# Fitting a nanobody to the helix and strand of YwnH

YwnH is a putative bacterial phosphinothricin acetyltransferase. At this site, a helix mixing charged and nonpolar side chains lies beside a strand offering backbone hydrogen bonds. A binder has to cover the greasy patches while satisfying the polar groups around them.

All structures and binding outcomes here come from computer models, not measurements.

Target: MYIRDAQITDLTAIVQIYNSTISDRMATADTTPVTVESRLPWLQNRDFRYRPVWVMETTEKETVGWLSFNHFYGRPAYHHTAEISIYVAENYRRCGIGSQFLEKAIADCPQLEIKILLGFIFAHNQPSLILFKNYGFQSWGLLPQVAELDNQEKDLEILGLKIK

Starting nanobody: QVQLQESGGGLVQPGGSLRLSCAASGSPVSNLYLGWYRQAPGKQREQVATINAKGDINYADSVKGRFTISRDNAKNTVYLQMNSLKPEDTAVYYCNAIEYSKGGTVYVSWGQGTQVTVSS

This is the structural model for those sequences.
């Protein structure tokens, strides 16, 4: 498996992986599937020099996960702060894909001009919280009851990492 | 902060072997996430092999079974043993270290790189 920049031809796999996470109510705040068409501008309008989307690809050319670097809040003062999101295909979870994504993301932060990484993770998503904390992320905030999934209020945890 | 110096690169024929060394100073290698990366001309830098502080190792699929990462705590050095070399292994090889500290900060260090050329 190896990590590369996403291309337009990866969008179908990216969307399929993303949508597969909706029913478990663990990773995404979306409650209904997104479309490839709705995600085309999200990929096309991105400056890959500084805020890429990466895919994990097998030797058989199967896309099994993706990571996005996203702007935080969109104001100039936050230019060196990025939020990251990681999604792994259901059949490939617990294969170390999330760990490989985080290792490369942290290593590449200097060349991406990123000094702060943030993860926005539902407080009940223990596997993701554990994964990020294993790579030095710490809880920098808790937003109580800001999400509603299936008539239940859910907390959002903000994990942060400073890159020097 | 950790400083890294690679050595051991050179010209080798297909099927040959090389051992790369990365000498670290400023922190024990036993406390670091360490990795070898490579960059061929016109290509993006790719991960080759990593070893974490607990000794867990990962390899890129393209090198699995041919390359071995190891560390020598007494010499504060990490190695990449490269066997059965192919022309596609031609690249500049870089050592990387990630040092974790309390307080949610990590320190990322890169070496200067060492050239490996595999040609007949």
């Amino acid at each position: 498996m190896y990590i590369r920049d996403a291309q337009i031809t990866d969008l179908t796999a990216i969307v399929q992986i993303y949508n597969s996470t909706i029913s478990d109510r663990m990773a995404t705040a979306d409650t209904t599937p997104v479309t490839v068409e709705s995600r085309l501008p999200w990929l096309q309008n991105r400056d890959f020099r500084y805020r890429p989307v990466w895919v994990m690809e097998t030797t058989e050319k199967e896309t099994v996960g993706w990571l996005s670097f996203n702007h935080f809040y969109g104001r100039p003062a936050y230019h060196h702060t990025a939020e990251i999101s990681i999604y792994v295909a259901e059949n490939y979870r617990r294969c170390g894909i999330g760990s490989q994504f985080l290792e490369k993301a942290i290593a590449d932060c200097p060349q991406l001009e990123i000094k702060i990484l943030l993860g926005f993770i539902f407080a009940h998503n223990q596997p993701s919280l554990i994964l990020f904390k294993n790579y030095g992320f710490q809880s920098w905030g808790l937003l109580p009851q800001v999400a509603e999934l299936d008539n239940q209020e859910k907390d959002l945890e903000i994990l942060g990492l400073k890159i020097k | 902060q950790v400083q890294l110096q690679e050595s051991g690169g050179g010209l080798v024929q297909p099927g040959g072997s090389l051992r790369l060394s990365c000498a670290a100073s400023g922190s024990p290698v036993s406390n670091l996430y360490l990795g070898w990366y490579r960059q061929a001309p016109g290509k993006q830098r790719e991960q080759v092999a990593t070893i974490n502080a607990k000794g867990d190792i990962n390899y890129a699929d393209s090198v699995k079974g041919r390359f071995t990462i190891s560390r020598d705590n007494a010499k504060n050095t990490v190695y990449l043993q490269m066997n059965s070399l192919k022309p596609e292994d031609t690249a500049v090889y870089y050592c990387n270290a990630i040092e974790y500290s309390k307080g949610g900060t990590v320190y990322v260090s890169w070496g200067q790189g060492t050239q490996v050329t595999v040609s007949s």

Numbering runs sequentially along each chain, without an antibody scheme. Mutations are always in the binder, and each trial is compared with the template, the best design so far.

## Trial 1: T105Y/Y107N

In CDR3, T105 packs against target K162 and K164, and Y107 against K164. If only improvements make the cut, does T105Y/Y107N qualify?

Result: It doesn't; predicted binding falls sharply. No reliable pose emerges, so the cause is unclear and neither mutation can be singled out.

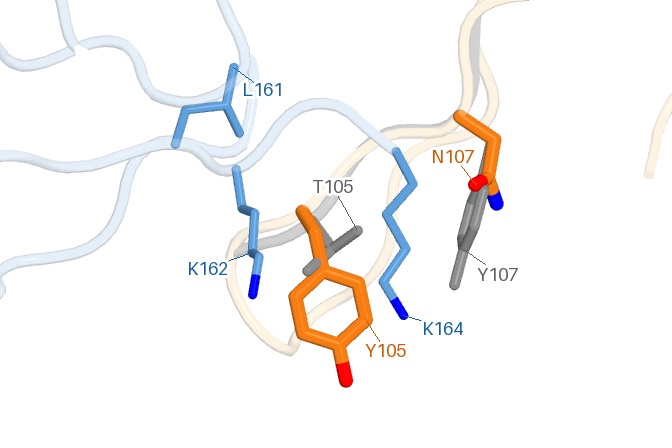
T105Y/Y107N by target L161, K162 and K164, with old side chains gray, new ones orange and target residues blue. Each close-up shows one of several predicted models, with close polar atoms joined by dashes; the text follows the consensus of the predictions, so the two can differ.

## Trial 2: Y100E

CDR3's Y100 rests on target Y135 and G136. Is Y100E beneficial?

Result: No, it is predicted to be highly detrimental. The model cannot place the binder confidently. Carboxylate is probably a poor substitute for a ring on this uncharged patch.

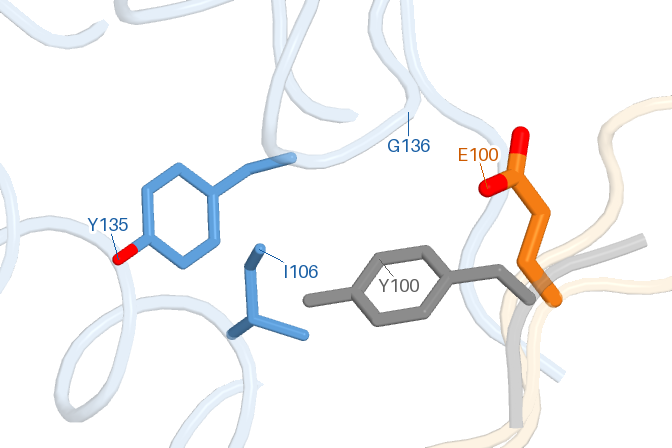
Y100E, laid onto the earlier pose, near target I106, Y135 and G136.

## Trial 3: V108Y

CDR3's V108 touches target I106, A107, P110 and I163, and pairs backbones with K164. True or false: V108Y weakens binding.

Result: False; predicted binding barely moves, and the template stays. Tyrosine hydrogen-bonds to the backbone of target I106 and retains the other contacts. However, the pose shifts: binder N52 gains a hydrogen bond to target E103, while binder R45 loses one to Q111. Gains and losses may cancel.

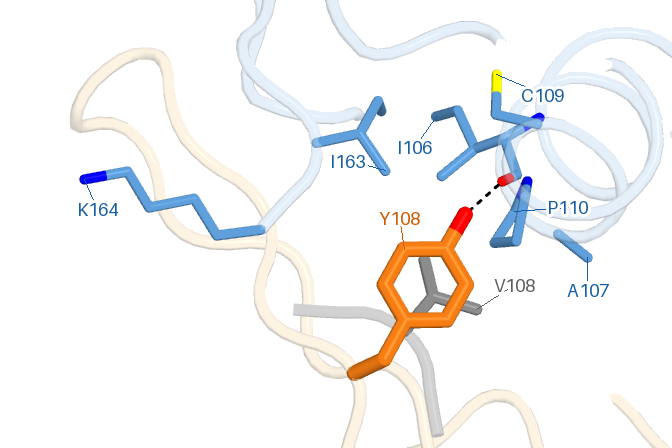
V108Y among target I106, A107, P110 and I163.

## Trial 4: V106A

CDR3's V106 packs against target L161 and I163, with backbone bonds to K162 and K164. Keep V106A, cut it, or stay indifferent?

Result: Keep; predicted binding improves greatly, making this the template. Alanine gives up target I163 but retains L161 and the backbone pairing. Binder Y100 now reaches target I106, and binder K102 replaces G104 in bonding to target Q138. A smaller side chain may let the loop settle closer.

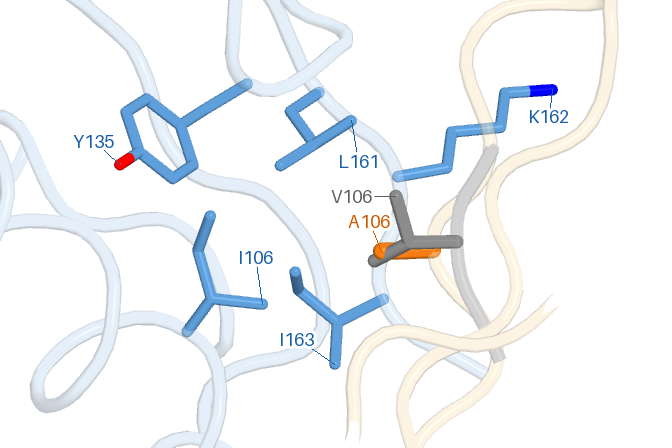
V106A beside target L161, K162 and I163.

## Trial 5: T50R/T105I

CDR2's T50 grazes target E103, while binder T105 lies against target K162 and K164. Does T50R/T105I earn a place?

Result: It doesn't; predicted binding is about level. Arginine forms a salt bridge with target E103 and touches Q100, and isoleucine keeps threonine's contacts. Binder K102 loses its bond to target Q138. The salt bridge may barely repay the cost of displacing water.

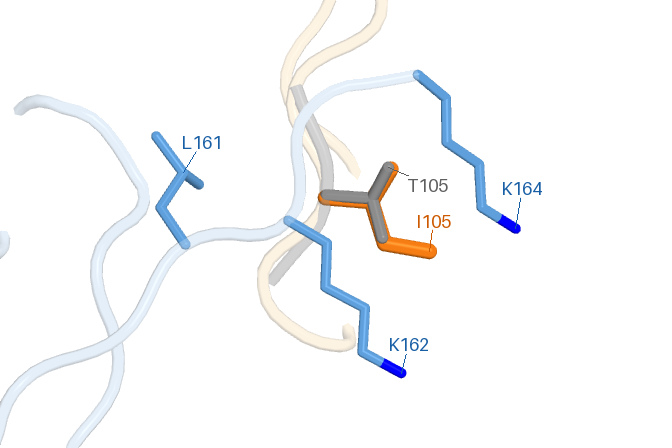
T105I near target L161, K162 and K164.

## Trial 6: A106D

Binder A106 touches target L161 within the paired strands. Does A106D help?

Result: No, it is predicted to do severe harm. There is no trustworthy pose, but burying a charge beside leucine would likely be costly.

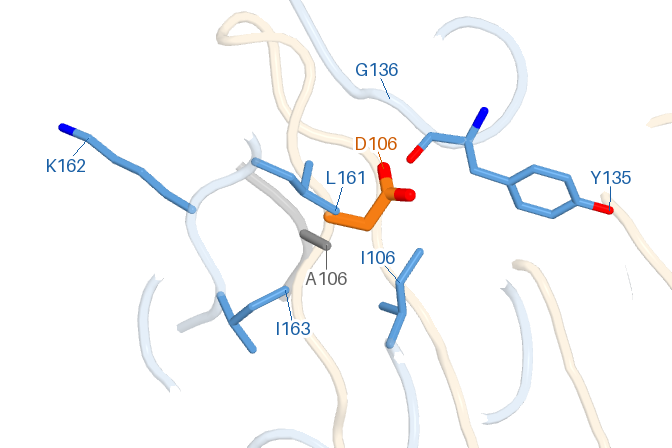
A106D, laid onto the earlier pose, near target I106, L161 and I163.

## Trial 7: Y33T/G104T

CDR1's Y33 packs against target Y135, and CDR3's G104 pairs backbones with target K162. True or false: Y33T/G104T weakens binding.

Result: True; predicted binding is far weaker, with no dependable pose. Lost packing at 33, a constrained loop at 104, or both could be responsible.

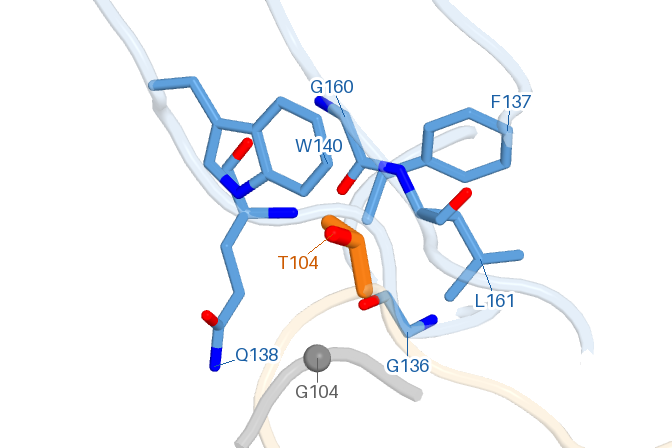
G104T, laid onto the earlier pose, near target G136, Q138 and W140.

## Trial 8: V108Q

Binder V108 now contacts target I106, A107 and P110. What is the call on V108Q?

Result: Cut; predicted binding worsens. Glutamine hydrogen-bonds to the backbone of target A107 but loses valine's packing. The pose shifts, and framework Q44 lets go of target D5. Since tyrosine was tolerated earlier, nonpolar surface seems to matter more here than size.

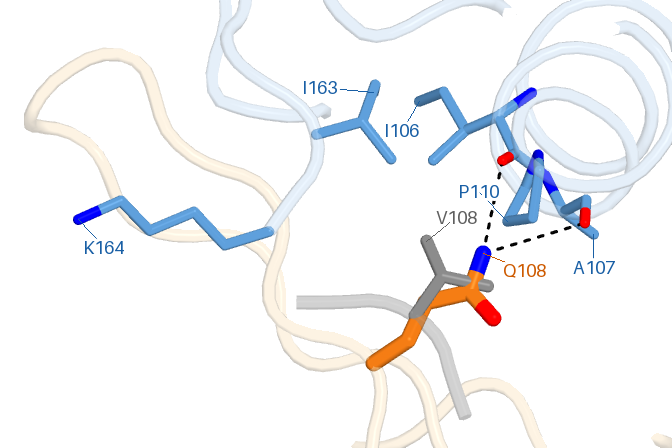
V108Q by target I106, A107 and P110.

## Trial 9: Y33L/Y100F

Binder Y33 touches target Y135, and binder Y100 touches target I106 and Y135. Does Y33L/Y100F qualify as an improvement?

Result: It does; predicted binding rises, and this becomes the template. Both positions keep their contacts, with leucine adding target E103 and phenylalanine adding G136. Binder T50 also gains a hydrogen bond to E103. Shedding hydroxyls may make this patch easier to bury, though neither mutation is tested alone.

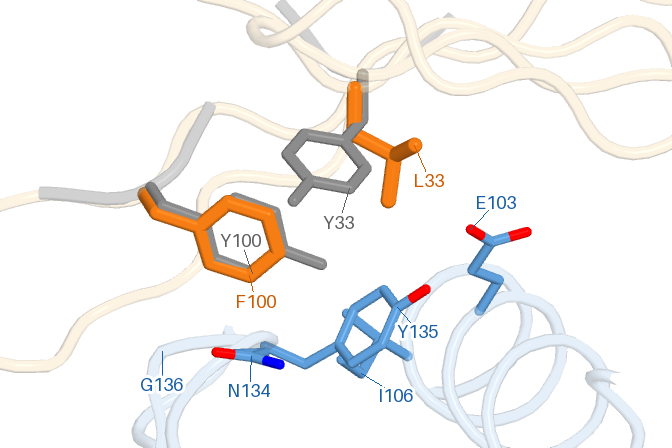
Y33L/Y100F around target E103, I106, Y135 and G136.

## Trial 10: I98Y

CDR3's I98 sits against I106 and A107 on the target helix. Is I98Y an asset?

Result: No, it is predicted to be a major liability. Tyrosine keeps that packing and hydrogen-bonds to the backbone of target E103 and A107, while binder K102 loses target Q138. The contacts hardly explain so large a drop; the ring may crowd the helix.

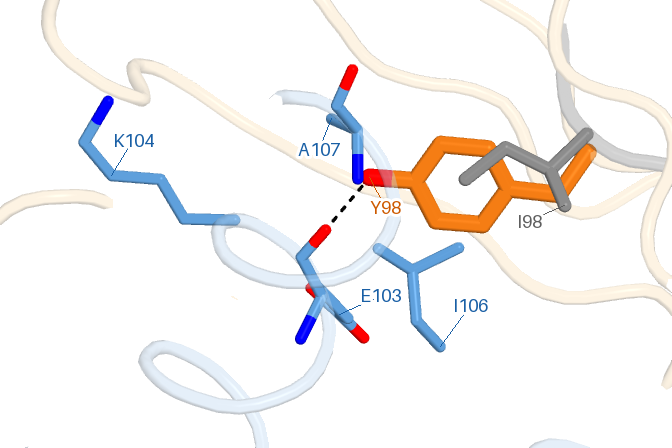
I98Y against target E103, I106 and A107.

## Trial 11: K102T/G104D

In CDR3, the backbones of K102 and G104 bond to target Q138 and K162, respectively. True or false: K102T/G104D weakens binding.

Result: True; predicted binding drops steeply. The pose changes, leaving threonine without a steady partner and aspartate only brushing target A27. The loop tip apparently loses its hold on the strand, through either mutation or both.

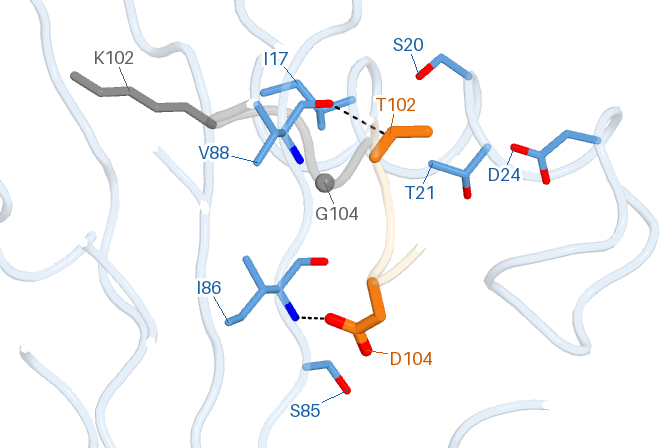
K102T/G104D, with the old binder laid onto the new pose, near target S20, T21 and D24.

## Trial 12: G104W

Binder G104 bonds to target K162 through backbone alone. Is G104W one to keep?

Result: Cut it; predicted binding declines. Tryptophan preserves that bond and adds packing on target Q138 and W140, so the contacts don't explain the loss. The loop may need a backbone shape that glycine adopts most easily.

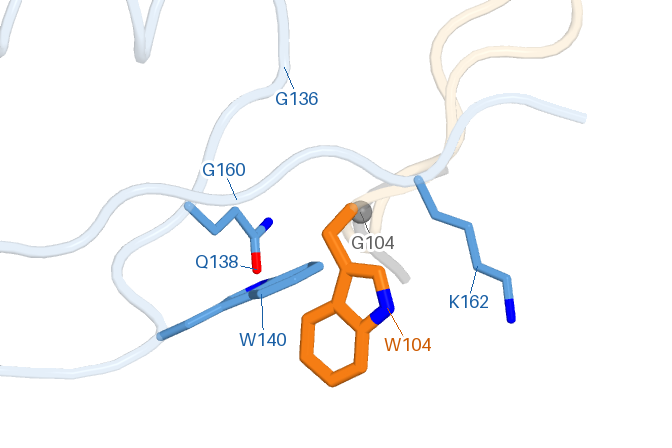
G104W near target Q138, W140 and K162.

## Trial 13: L33Y/G104H

Binder L33 packs against target E103 and Y135, while binder G104 pairs with target K162. Does L33Y/G104H make the cut?

Result: It doesn't; predicted binding is much worse. Tyrosine keeps target Y135 and trades E103 for a hydrogen bond to N134's backbone. Histidine keeps the pairing, bonds to target Q138 and touches W140. The loss fits a preference for glycine, although tyrosine may contribute.

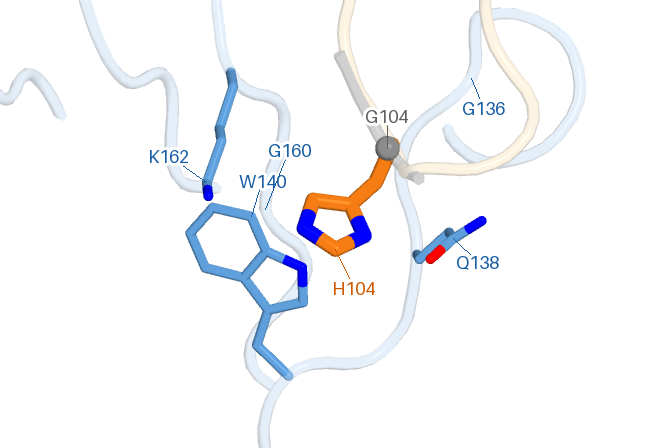
G104H beside target Q138, W140 and K162.

## Trial 14: G103S/Y107F

In CDR3, G103 skims target Q138 and Y107 leans on target K164. Is G103S/Y107F beneficial?

Result: No, it is predicted to be inconsequential, and the template stays. Contacts are unchanged, suggesting that the hydroxyl at 107 is dispensable and that 103 has room for serine.

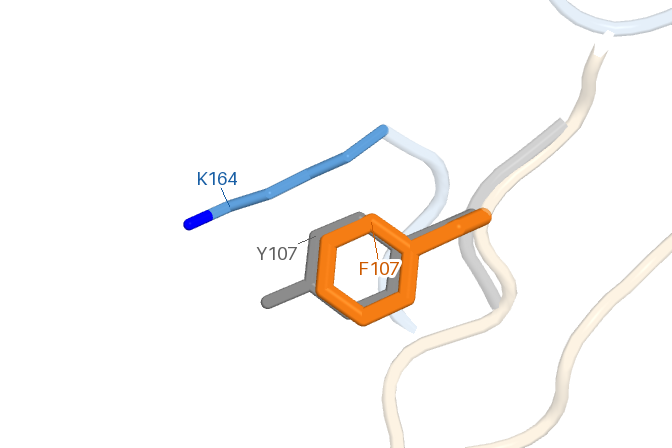
Y107F against target K164.

## Trial 15: A106V/Y107E

Binder A106 touches target L161, and binder Y107 touches target K164. True or false: A106V/Y107E weakens binding.

Result: True; predicted binding is weaker. Valine regains target I163, and glutamate touches K164 without forming a salt bridge. Binder F100 loses target I106, and the backbones of binder K102 and V108 lose their bonds to target Q138 and K164. This resembles trial 4 in reverse, though glutamate's share is unknown.

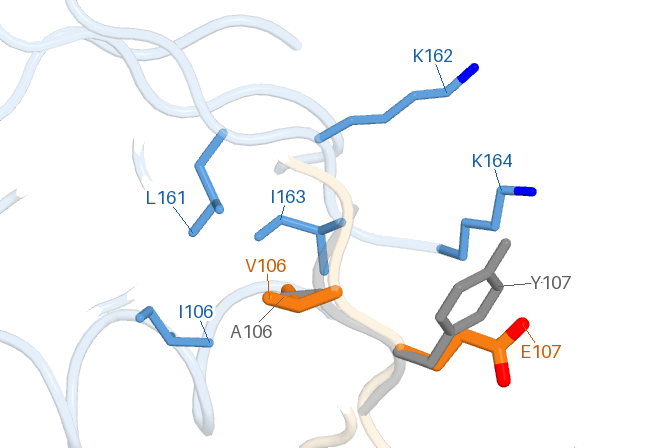
A106V/Y107E along target L161, K162, I163 and K164.

## What YwnH wants from a binder

The best design carries Y33L/Y100F/V106A. It is predicted to bind far better than the start, with a confidently modelled interface.

Final nanobody: QVQLQESGGGLVQPGGSLRLSCAASGSPVSNLLLGWYRQAPGKQREQVATINAKGDINYADSVKGRFTISRDNAKNTVYLQMNSLKPEDTAVYYCNAIEFSKGGTAYVSWGQGTQVTVSS

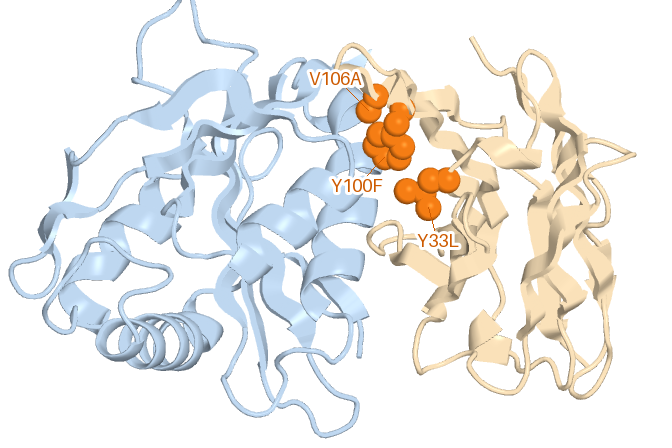
The final complex, with target pale blue, binder pale orange and mutated side chains as orange spheres.

The predictions favor backbone pairing of binder 104, 106 and 108 with target K162 and K164, using glycine at 104 and a small nonpolar alanine at 106. Over target I106, A107, P110 and Y135, they favor hydrophobic cover: isoleucine at binder 98, valine or tyrosine at 108, and leucine at 33 together with phenylalanine at 100. The framework completes the modelled interface, with Q44 bonding to target D5, R45 to target D108 and Q111, and W110 to target A107.

The models argue against acids at binder 100 or 106, tyrosine at 98, glutamine at 108 and bulk at 104. Extra contacts alone do not ensure better predicted binding, and the largest predicted gain comes from making a side chain smaller.